Changing a minibinder against a DjlA N-terminal domain protein

A tryptophan, flanked by methionines and a tyrosine, marks the largely helical binding site on this target, a co-chaperone DjlA N-terminal domain-containing protein from Alphaproteobacteria. All structures and binding changes described here were computed, and none was measured at the bench.

Target sequence: MPHHQKALSAKETCTLELRFTVWQFVRLMVHLEDSGSLAPPQADLLKVWGDIWQPLDAELAQLSEQDMDAYSDMMMDQDVVIEDATPAQAQAAHKSIVEIMAIMDKAIEAGGEPDHVQDLKFERRELRQLSRKLAYMD

Starting binder, 74 residues: MEERRERRARVLYRMMARFLKYLRNGDVSDEKIDFFLSLFSTFYYEYGDDEIEEVFREFVEAVREAKRRRREEE

A model of the two together, with the target as the first chain:
């Protein structure tokens, strides 16, 4: 059972633990930052999770300049855990992951170098697994 | 919008250059090579234009050659 503290209202008593690899969280937050068209819950997600994202982004930027080995270790092997997500936040994250998958589908259809397309397909499969987890967090 | 995209494209290009240096100077596992290919492939699509596409293709070929040389040295 995940450990969390609940917000106090009738509708907000249900909170969730969401777990992303650092790489997945980076994908999500960069998408939210760079999207030109966010639904209000997605814009709120960017704001609320910004307290986690901003220091992480700064640390990753530092590592990418100083220690690529440590950078990749963090991205691949560490997680971001949101201990008190609301169902609305999970839904906004799900919508965002679906949007990322749609972008990747267009890139895969465009084709190109086989190894590049294979990497996109692998990452799309990983995001589908994440999307399924987010969709079932009721 | 265009300013943010250009900034991310420049960051992406610098990271590709740093990774090539990391690859040449280090004992980089195949898993880490594959991770960086995935990262650059993922973001190249969102931030690529004709210039970034050309650089990315050259980057992919350099990584393939580095992996090929490592296998031959074994």
């Amino acid at each position: 059972m995940p450990h969390h503290q609940k917000a106090l209202s009738a509708k907000e008593t249900c909170t969730l633990e969401l777990r992303f690899t650092v790489w997945q969280f980076v994908r999500l937050m960069v998408h939210l930052e760079d999207s030109g068209s966010l639904a209000p819950p997605q814009a709120d997600l960017l704001k609320v999770w910004g307290d986690i994202w901003q220091p992480l982004d700064a640390e990753l930027a530092q590592l990418s300049e100083q220690d690529m080995d440590a950078y990749s270790d963090m991205m691949m092997d560490q997680d971001v855990v949101i201990e008190d997500a609301t169902p609305a936040q999970a839904q906004a994250a799900h919508k965002s992951i679906v949007e990322i998958m749609a972008i990747m589908d267009k890139a895969i259809e465009a084709g190109g170098e086989p190894d590049h397309v294979q990497d996109l397909k692998f990452e799309r499969r990983e995001l589908r697994q994440l999307s399924r987890k987010l969709a079932y967090m009721d | 919008m265009e300013e943010r995209r250009e900034r991310r494209a420049r960051v992406l290009y610098r990271m590709m250059a740093r990774f090539l240096k990391y690859l040449r100077n280090g004992d980089v596992s195949d898993e880490k090579i594959d991770f960086f290919l995935s990262l650059f492939s993922t973001f190249y699509y969102e931030y690529g234009d004709d210039e970034i596409e050309e650089v990315f293709r050259e980057f992919v070929e350099a990584v393939r050659e580095a992996k090929r040389r490592r296998r031959e040295e074994e």

The binder began with helix 2 laid across that tryptophan, target Trp23, and helices 1 and 3 reaching acidic residues on either side. Each trial altered the binder in the best design so far, the incumbent.

Trial 1. The Arg64Trp variant's affinity probably stayed level with the incumbent's. On helix 3, a salt bridge to target Glu113 gave way to packing against Glu113, Pro114 and Asp115, with a hydrogen bond to Asp115. The trade seemed even, and Arg64 stayed.

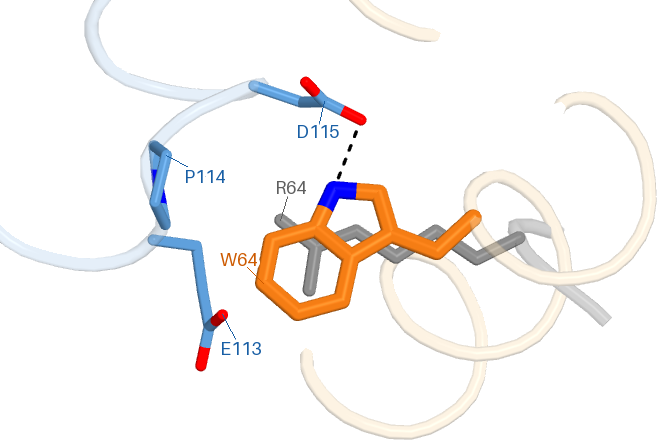
Arg64Trp with target Glu113, Pro114 and Asp115, showing the old side chain in gray, the new in orange and target residues in blue. In every panel, a dashed line is a polar contact in that particular model; the text follows the consensus of the predictions, so the two can differ.

Trial 2. Think of Val60Arg as a predicted upgrade to binding. The helix 3 valine had made no consistent contact, whereas arginine lay against target Asp115 and formed a salt bridge with Asp119. A long, positive side chain plausibly suited this acidic patch, even though binder Arg64 lost its bridge to Glu113. The variant became the incumbent.

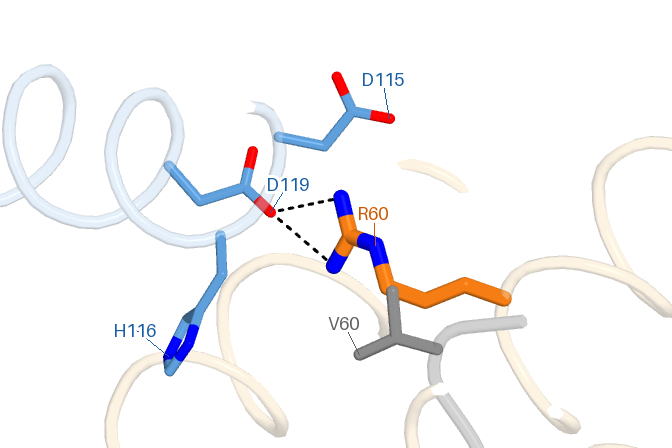
Val60Arg with target Asp115, His116 and Asp119.

Trial 3. As a variant of the incumbent, Arg18His/Arg60Met was modelled as a weaker binder and was dropped. On helix 1, histidine kept the hydrogen bond to the backbone of target Ser64 but lost the salt bridge to Glu65. Met60 moved to target Glu113, abandoning Asp115 and Asp119. Removing two positive charges from an acidic surface was a reasonable explanation, though their effects were not separated.

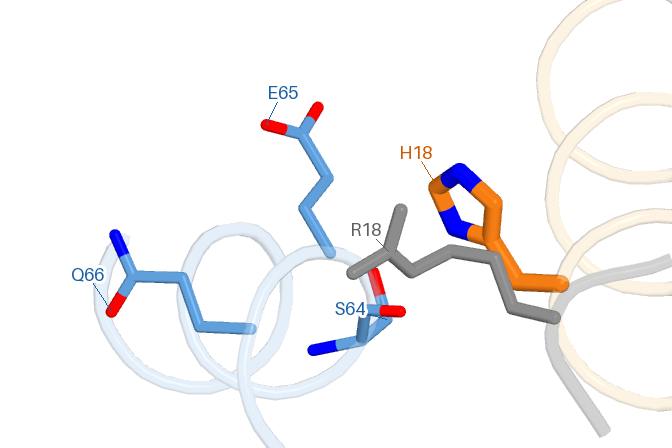
Arg18His with target Ser64, Glu65 and Gln66.

Trial 4. Ser38Arg/Thr42Val likely favored complex formation. On helix 2, Arg38 replaced a hydrogen bond to target Glu123 with a salt bridge and extended along Asp119 and Phe122. Val42 kept threonine's packing against target Trp23 and Arg27 and added Glu123. The charge pair, the loss of a hydroxyl beside the tryptophan, or both could have helped. Both changes were carried forward.

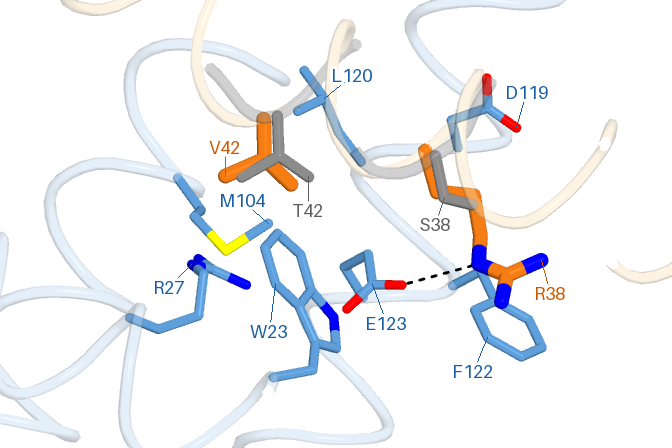
Ser38Arg/Thr42Val with target Trp23, Arg27, Met104, Asp119, Leu120, Phe122 and Glu123.

Trial 5. The predicted affinity of Arg64Lys matched the incumbent's. Arginine had by now paired with target Asp115, which the lysine only grazed. As with tryptophan earlier, giving up a salt bridge here seemed to cost little, suggesting a peripheral position. Arg64 remained.

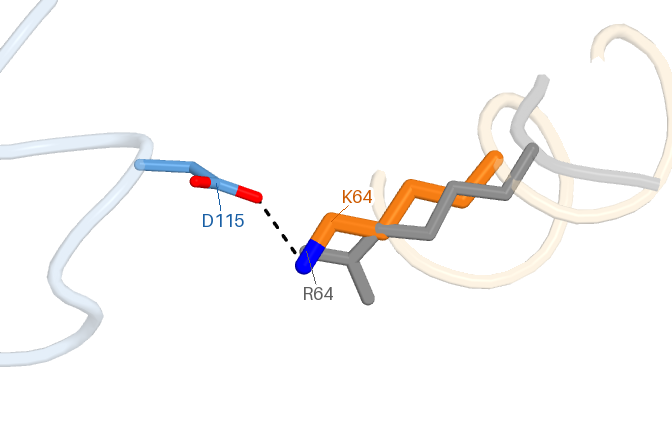
Arg64Lys with target Asp115.

Trial 6. Glu31Gln/Phe35Met amounted to a severe downgrade in predicted binding and was discarded. On helix 2, Glu31 had rested on target Met76, while Phe35 had nestled among Trp23, Met75 and Met76. The variant could not be placed reliably on the target, so its new contacts were unknown. Losing the ring was the natural suspect, but this pair alone could not establish that.

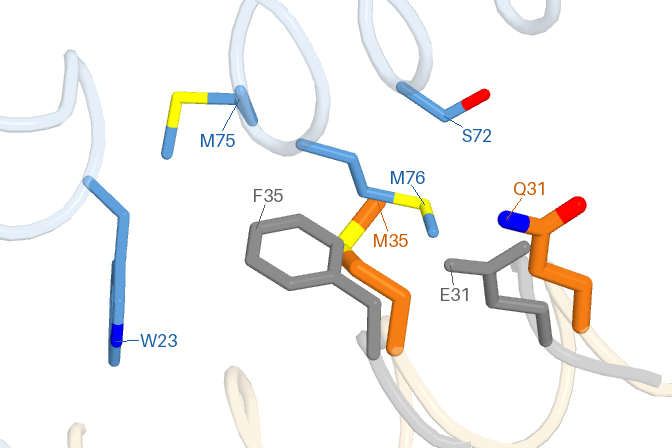
Glu31Gln/Phe35Met with target Trp23, Ser72, Met75 and Met76.

Trial 7. Relative to the incumbent, Leu39Phe/Val42Met was expected to bind more weakly. Both helix 2 positions stayed against target Trp23. Phe39 exchanged target Tyr71 for Met75, and Met42 reached Met104 as well. The added contacts did not explain the decline, though two larger side chains may have crowded the tryptophan. Leu39 and Val42 were retained.

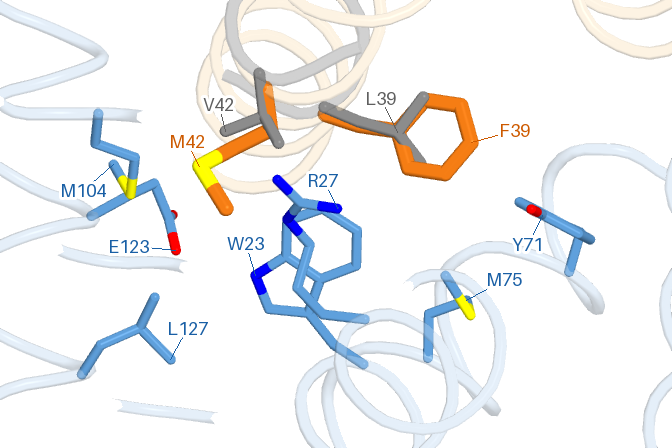
Leu39Phe/Val42Met with target Trp23, Arg27, Tyr71, Met75, Met104, Glu123 and Leu127.

Trial 8. Lys32Asn likely disfavored complex formation, and by a wide margin. The helix 2 lysine had bridged both Asp69 and Asp73 of the target while lying against Ser72. Asparagine hydrogen-bonded to Asp69 and Ser72, but a short, neutral amide was apparently a poor substitute for a charge between two carboxylates. Binder Arg4 also lost its bridge to target Asp34. Lys32 stayed.

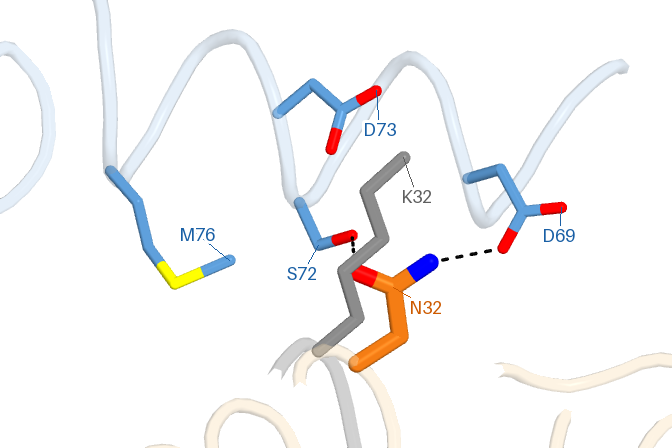
Lys32Asn with target Asp69, Ser72, Asp73 and Met76.

Trial 9. The Arg38His variant's affinity probably sank far below the incumbent's. Histidine still touched target Phe122 and gained Trp23, but it lost Asp119 and held Glu123 by a hydrogen bond instead of a salt bridge. Like the original serine, it lacked arginine's reach and dependable charge, which seemed to be what this spot rewarded. Arg38 was kept.

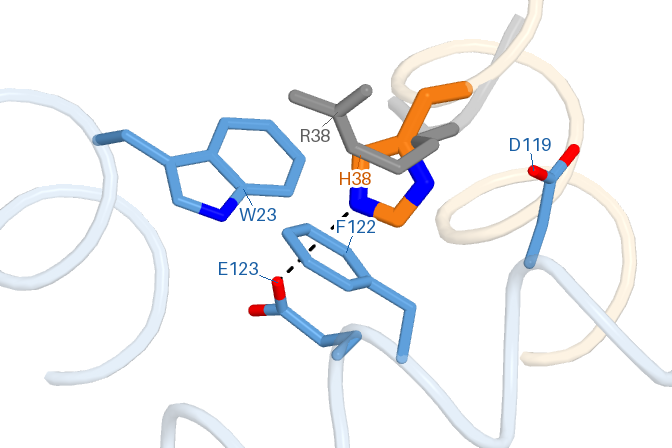
Arg38His with target Trp23, Asp119, Phe122 and Glu123.

Trial 10. Phe35Leu came out as a major downgrade to computed binding and was rejected. With the ring gone from target Trp23, Met75 and Met76, there was again no trustworthy model of the complex. This time position 35 had changed alone. Since leucine and methionine are both hydrophobic, the pocket probably needed the size and flat face of phenylalanine as well.

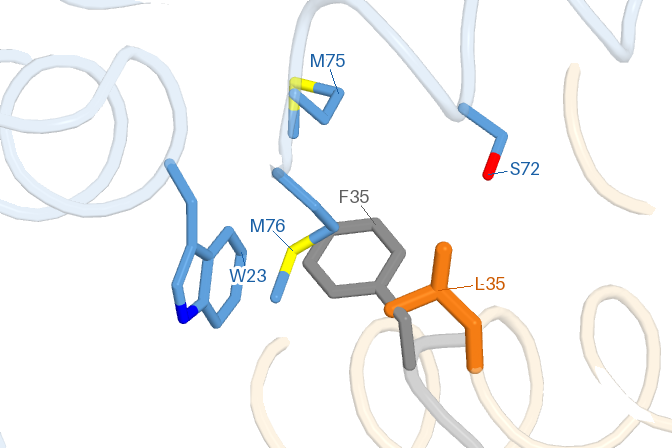
Phe35Leu with target Trp23, Ser72, Met75 and Met76.

Trial 11. Ser41Ala/Tyr44Arg was modelled as about as effective a binder as the incumbent. On helix 2, alanine gave up serine's hydrogen bonds to target His116 and Asp119 and settled against Leu120. Arg44 hydrogen-bonded to His116, which tyrosine had only brushed. Gain and loss may have cancelled, or neither mattered much. Neither change was adopted.

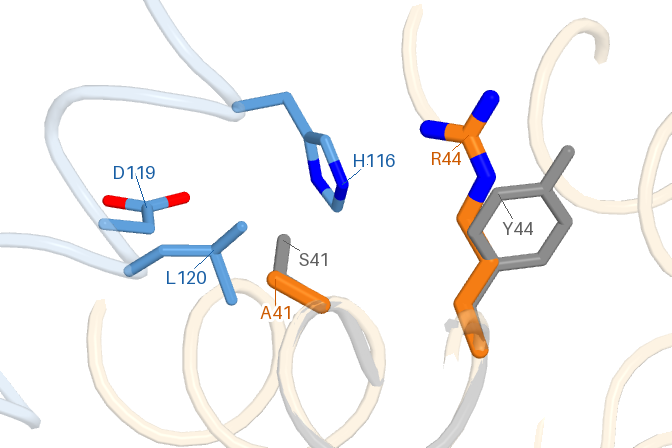
Ser41Ala/Tyr44Arg with target His116, Asp119 and Leu120.

Trial 12. Tyr22Ser likely worked against complex formation. The helix 1 tyrosine had covered target Met68 and Asp69 and hydrogen-bonded to the latter. Serine kept a hydroxyl but made no lasting contact, presumably being too short. Binder Arg4 again lost its hold on target Asp34. Tyr22 stayed.

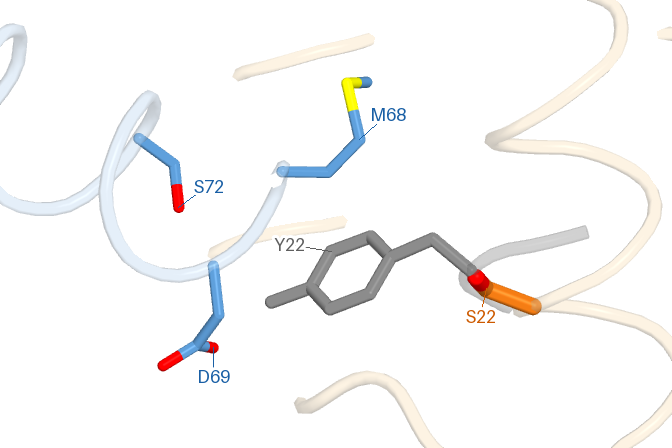
Tyr22Ser with target Met68, Asp69 and Ser72.

Trial 13. Arg18Gln probably left affinity where it was, and the incumbent stood. Arginine had packed against target Ser64 and Glu65, while glutamine scarcely reached either. Those contacts looked dispensable, which hinted that losing Arg60 had been the costlier part of trial 3, although histidine at 18 was never tried alone.

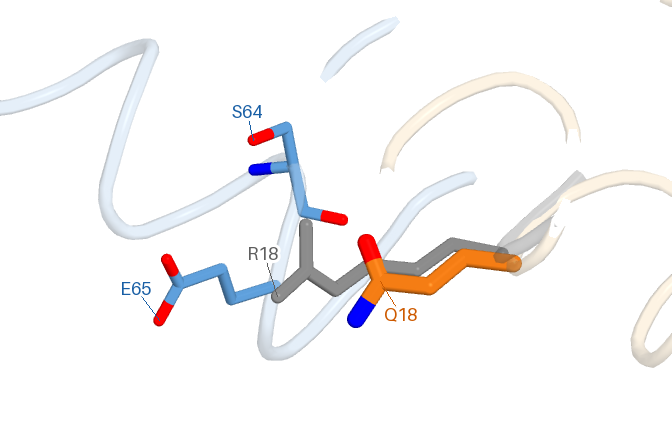
Arg18Gln with target Ser64 and Glu65.

Trial 14. Think of Phe56Tyr as a step up in predicted binding. The helix 3 phenylalanine had only skimmed target His116, whereas tyrosine packed against it and made a hydrogen bond, presumably through the added hydroxyl. Binder Ser41 lost its hydrogen bonds to His116 and Asp119, but Arg60 gained a second salt bridge, to target Asp115. This variant became the incumbent.

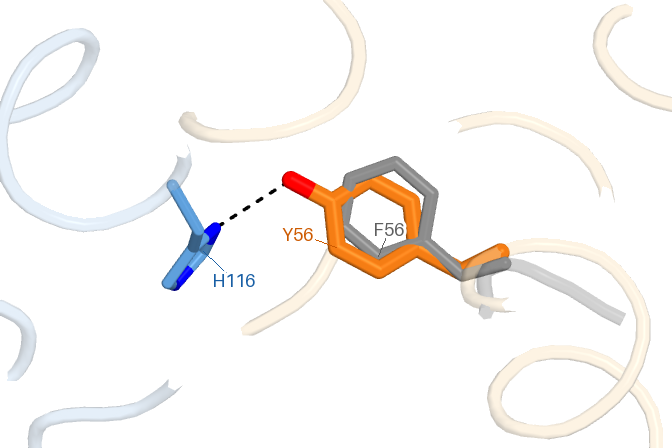
Phe56Tyr with target His116.

Trial 15. Against the new incumbent, Phe19Trp/Tyr22Phe was a weaker binder in the prediction and was set aside. On helix 1, Trp19 touched target Met68 just as phenylalanine had. Phe22 lost both the hydrogen bond to target Asp69 and the packing against Met68 and Asp69. Together with the serine result, this suggested that position 22 needed both ring and hydroxyl, though the bulkier Trp19 may have shared the blame.

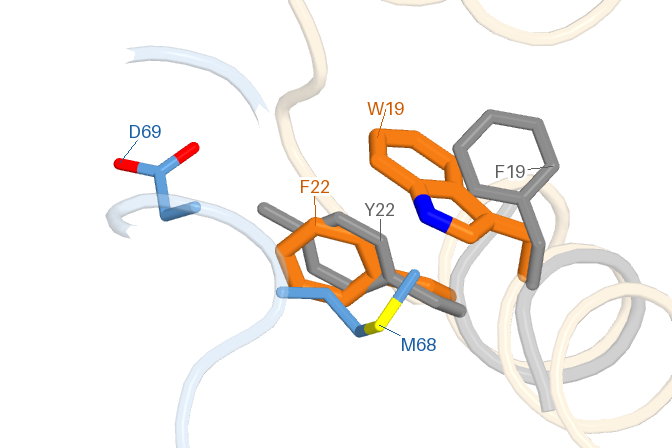
Phe19Trp/Tyr22Phe with target Met68 and Asp69.

Trial 16. Met15Leu/Glu31Arg likely left complex formation unaffected. Leu15, on helix 1, moved from target Ser64 and Tyr71 to Met68. Arg31 kept the contact with target Met76 and added a salt bridge to Asp77, while binder Leu39 slipped off Tyr71. The new charge pair may have been offset by the altered packing. Neither change was kept.

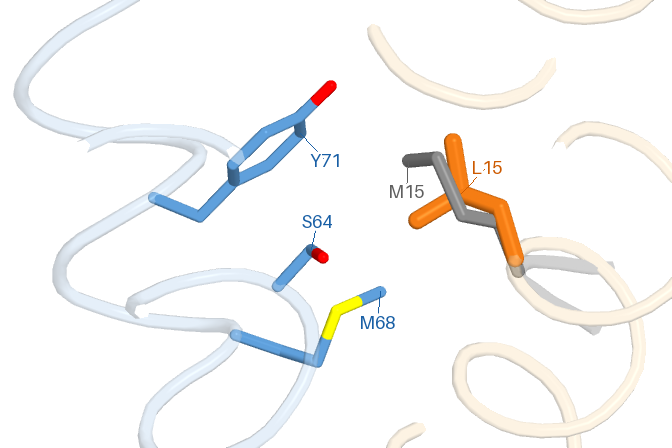
Met15Leu with target Ser64, Met68 and Tyr71.

The best design was that of trial 14, carrying Ser38Arg/Thr42Val/Phe56Tyr/Val60Arg. Its interface was modelled with confidence, and its predicted binding was far better than the starting binder's.

Final binder: MEERRERRARVLYRMMARFLKYLRNGDVSDEKIDFFLRLFSVFYYEYGDDEIEEVYREFREAVREAKRRRREEE

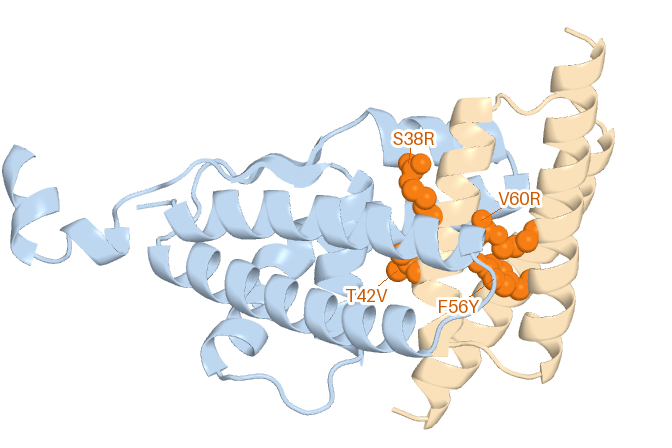
The whole final complex, with the target in pale blue, the binder in pale orange and side chains that differ from the start as orange spheres.

For this target, the predictions favored a closely fitted hydrophobic center bordered by positive charge. The center was binder Phe35 against target Trp23, Met75 and Met76, with moderately sized Leu39 and Val42 alongside. Around it, they favored Lys32 between target Asp69 and Asp73, Arg38 at Glu123, and Arg60 at Asp115 and Asp119. Tyrosines at binder positions 22 and 56 supplied packing and hydrogen bonds to target Asp69 and His116, respectively. Binder positions 18 and 64 tolerated substitution, while Arg4, Arg8, Phe36 and Tyr45 made contacts whose worth went untested. The predictions argued against replacing the ring at 35 with an aliphatic side chain, enlarging 39 and 42 together, shortening 22, or putting short, neutral side chains at 32 and 38.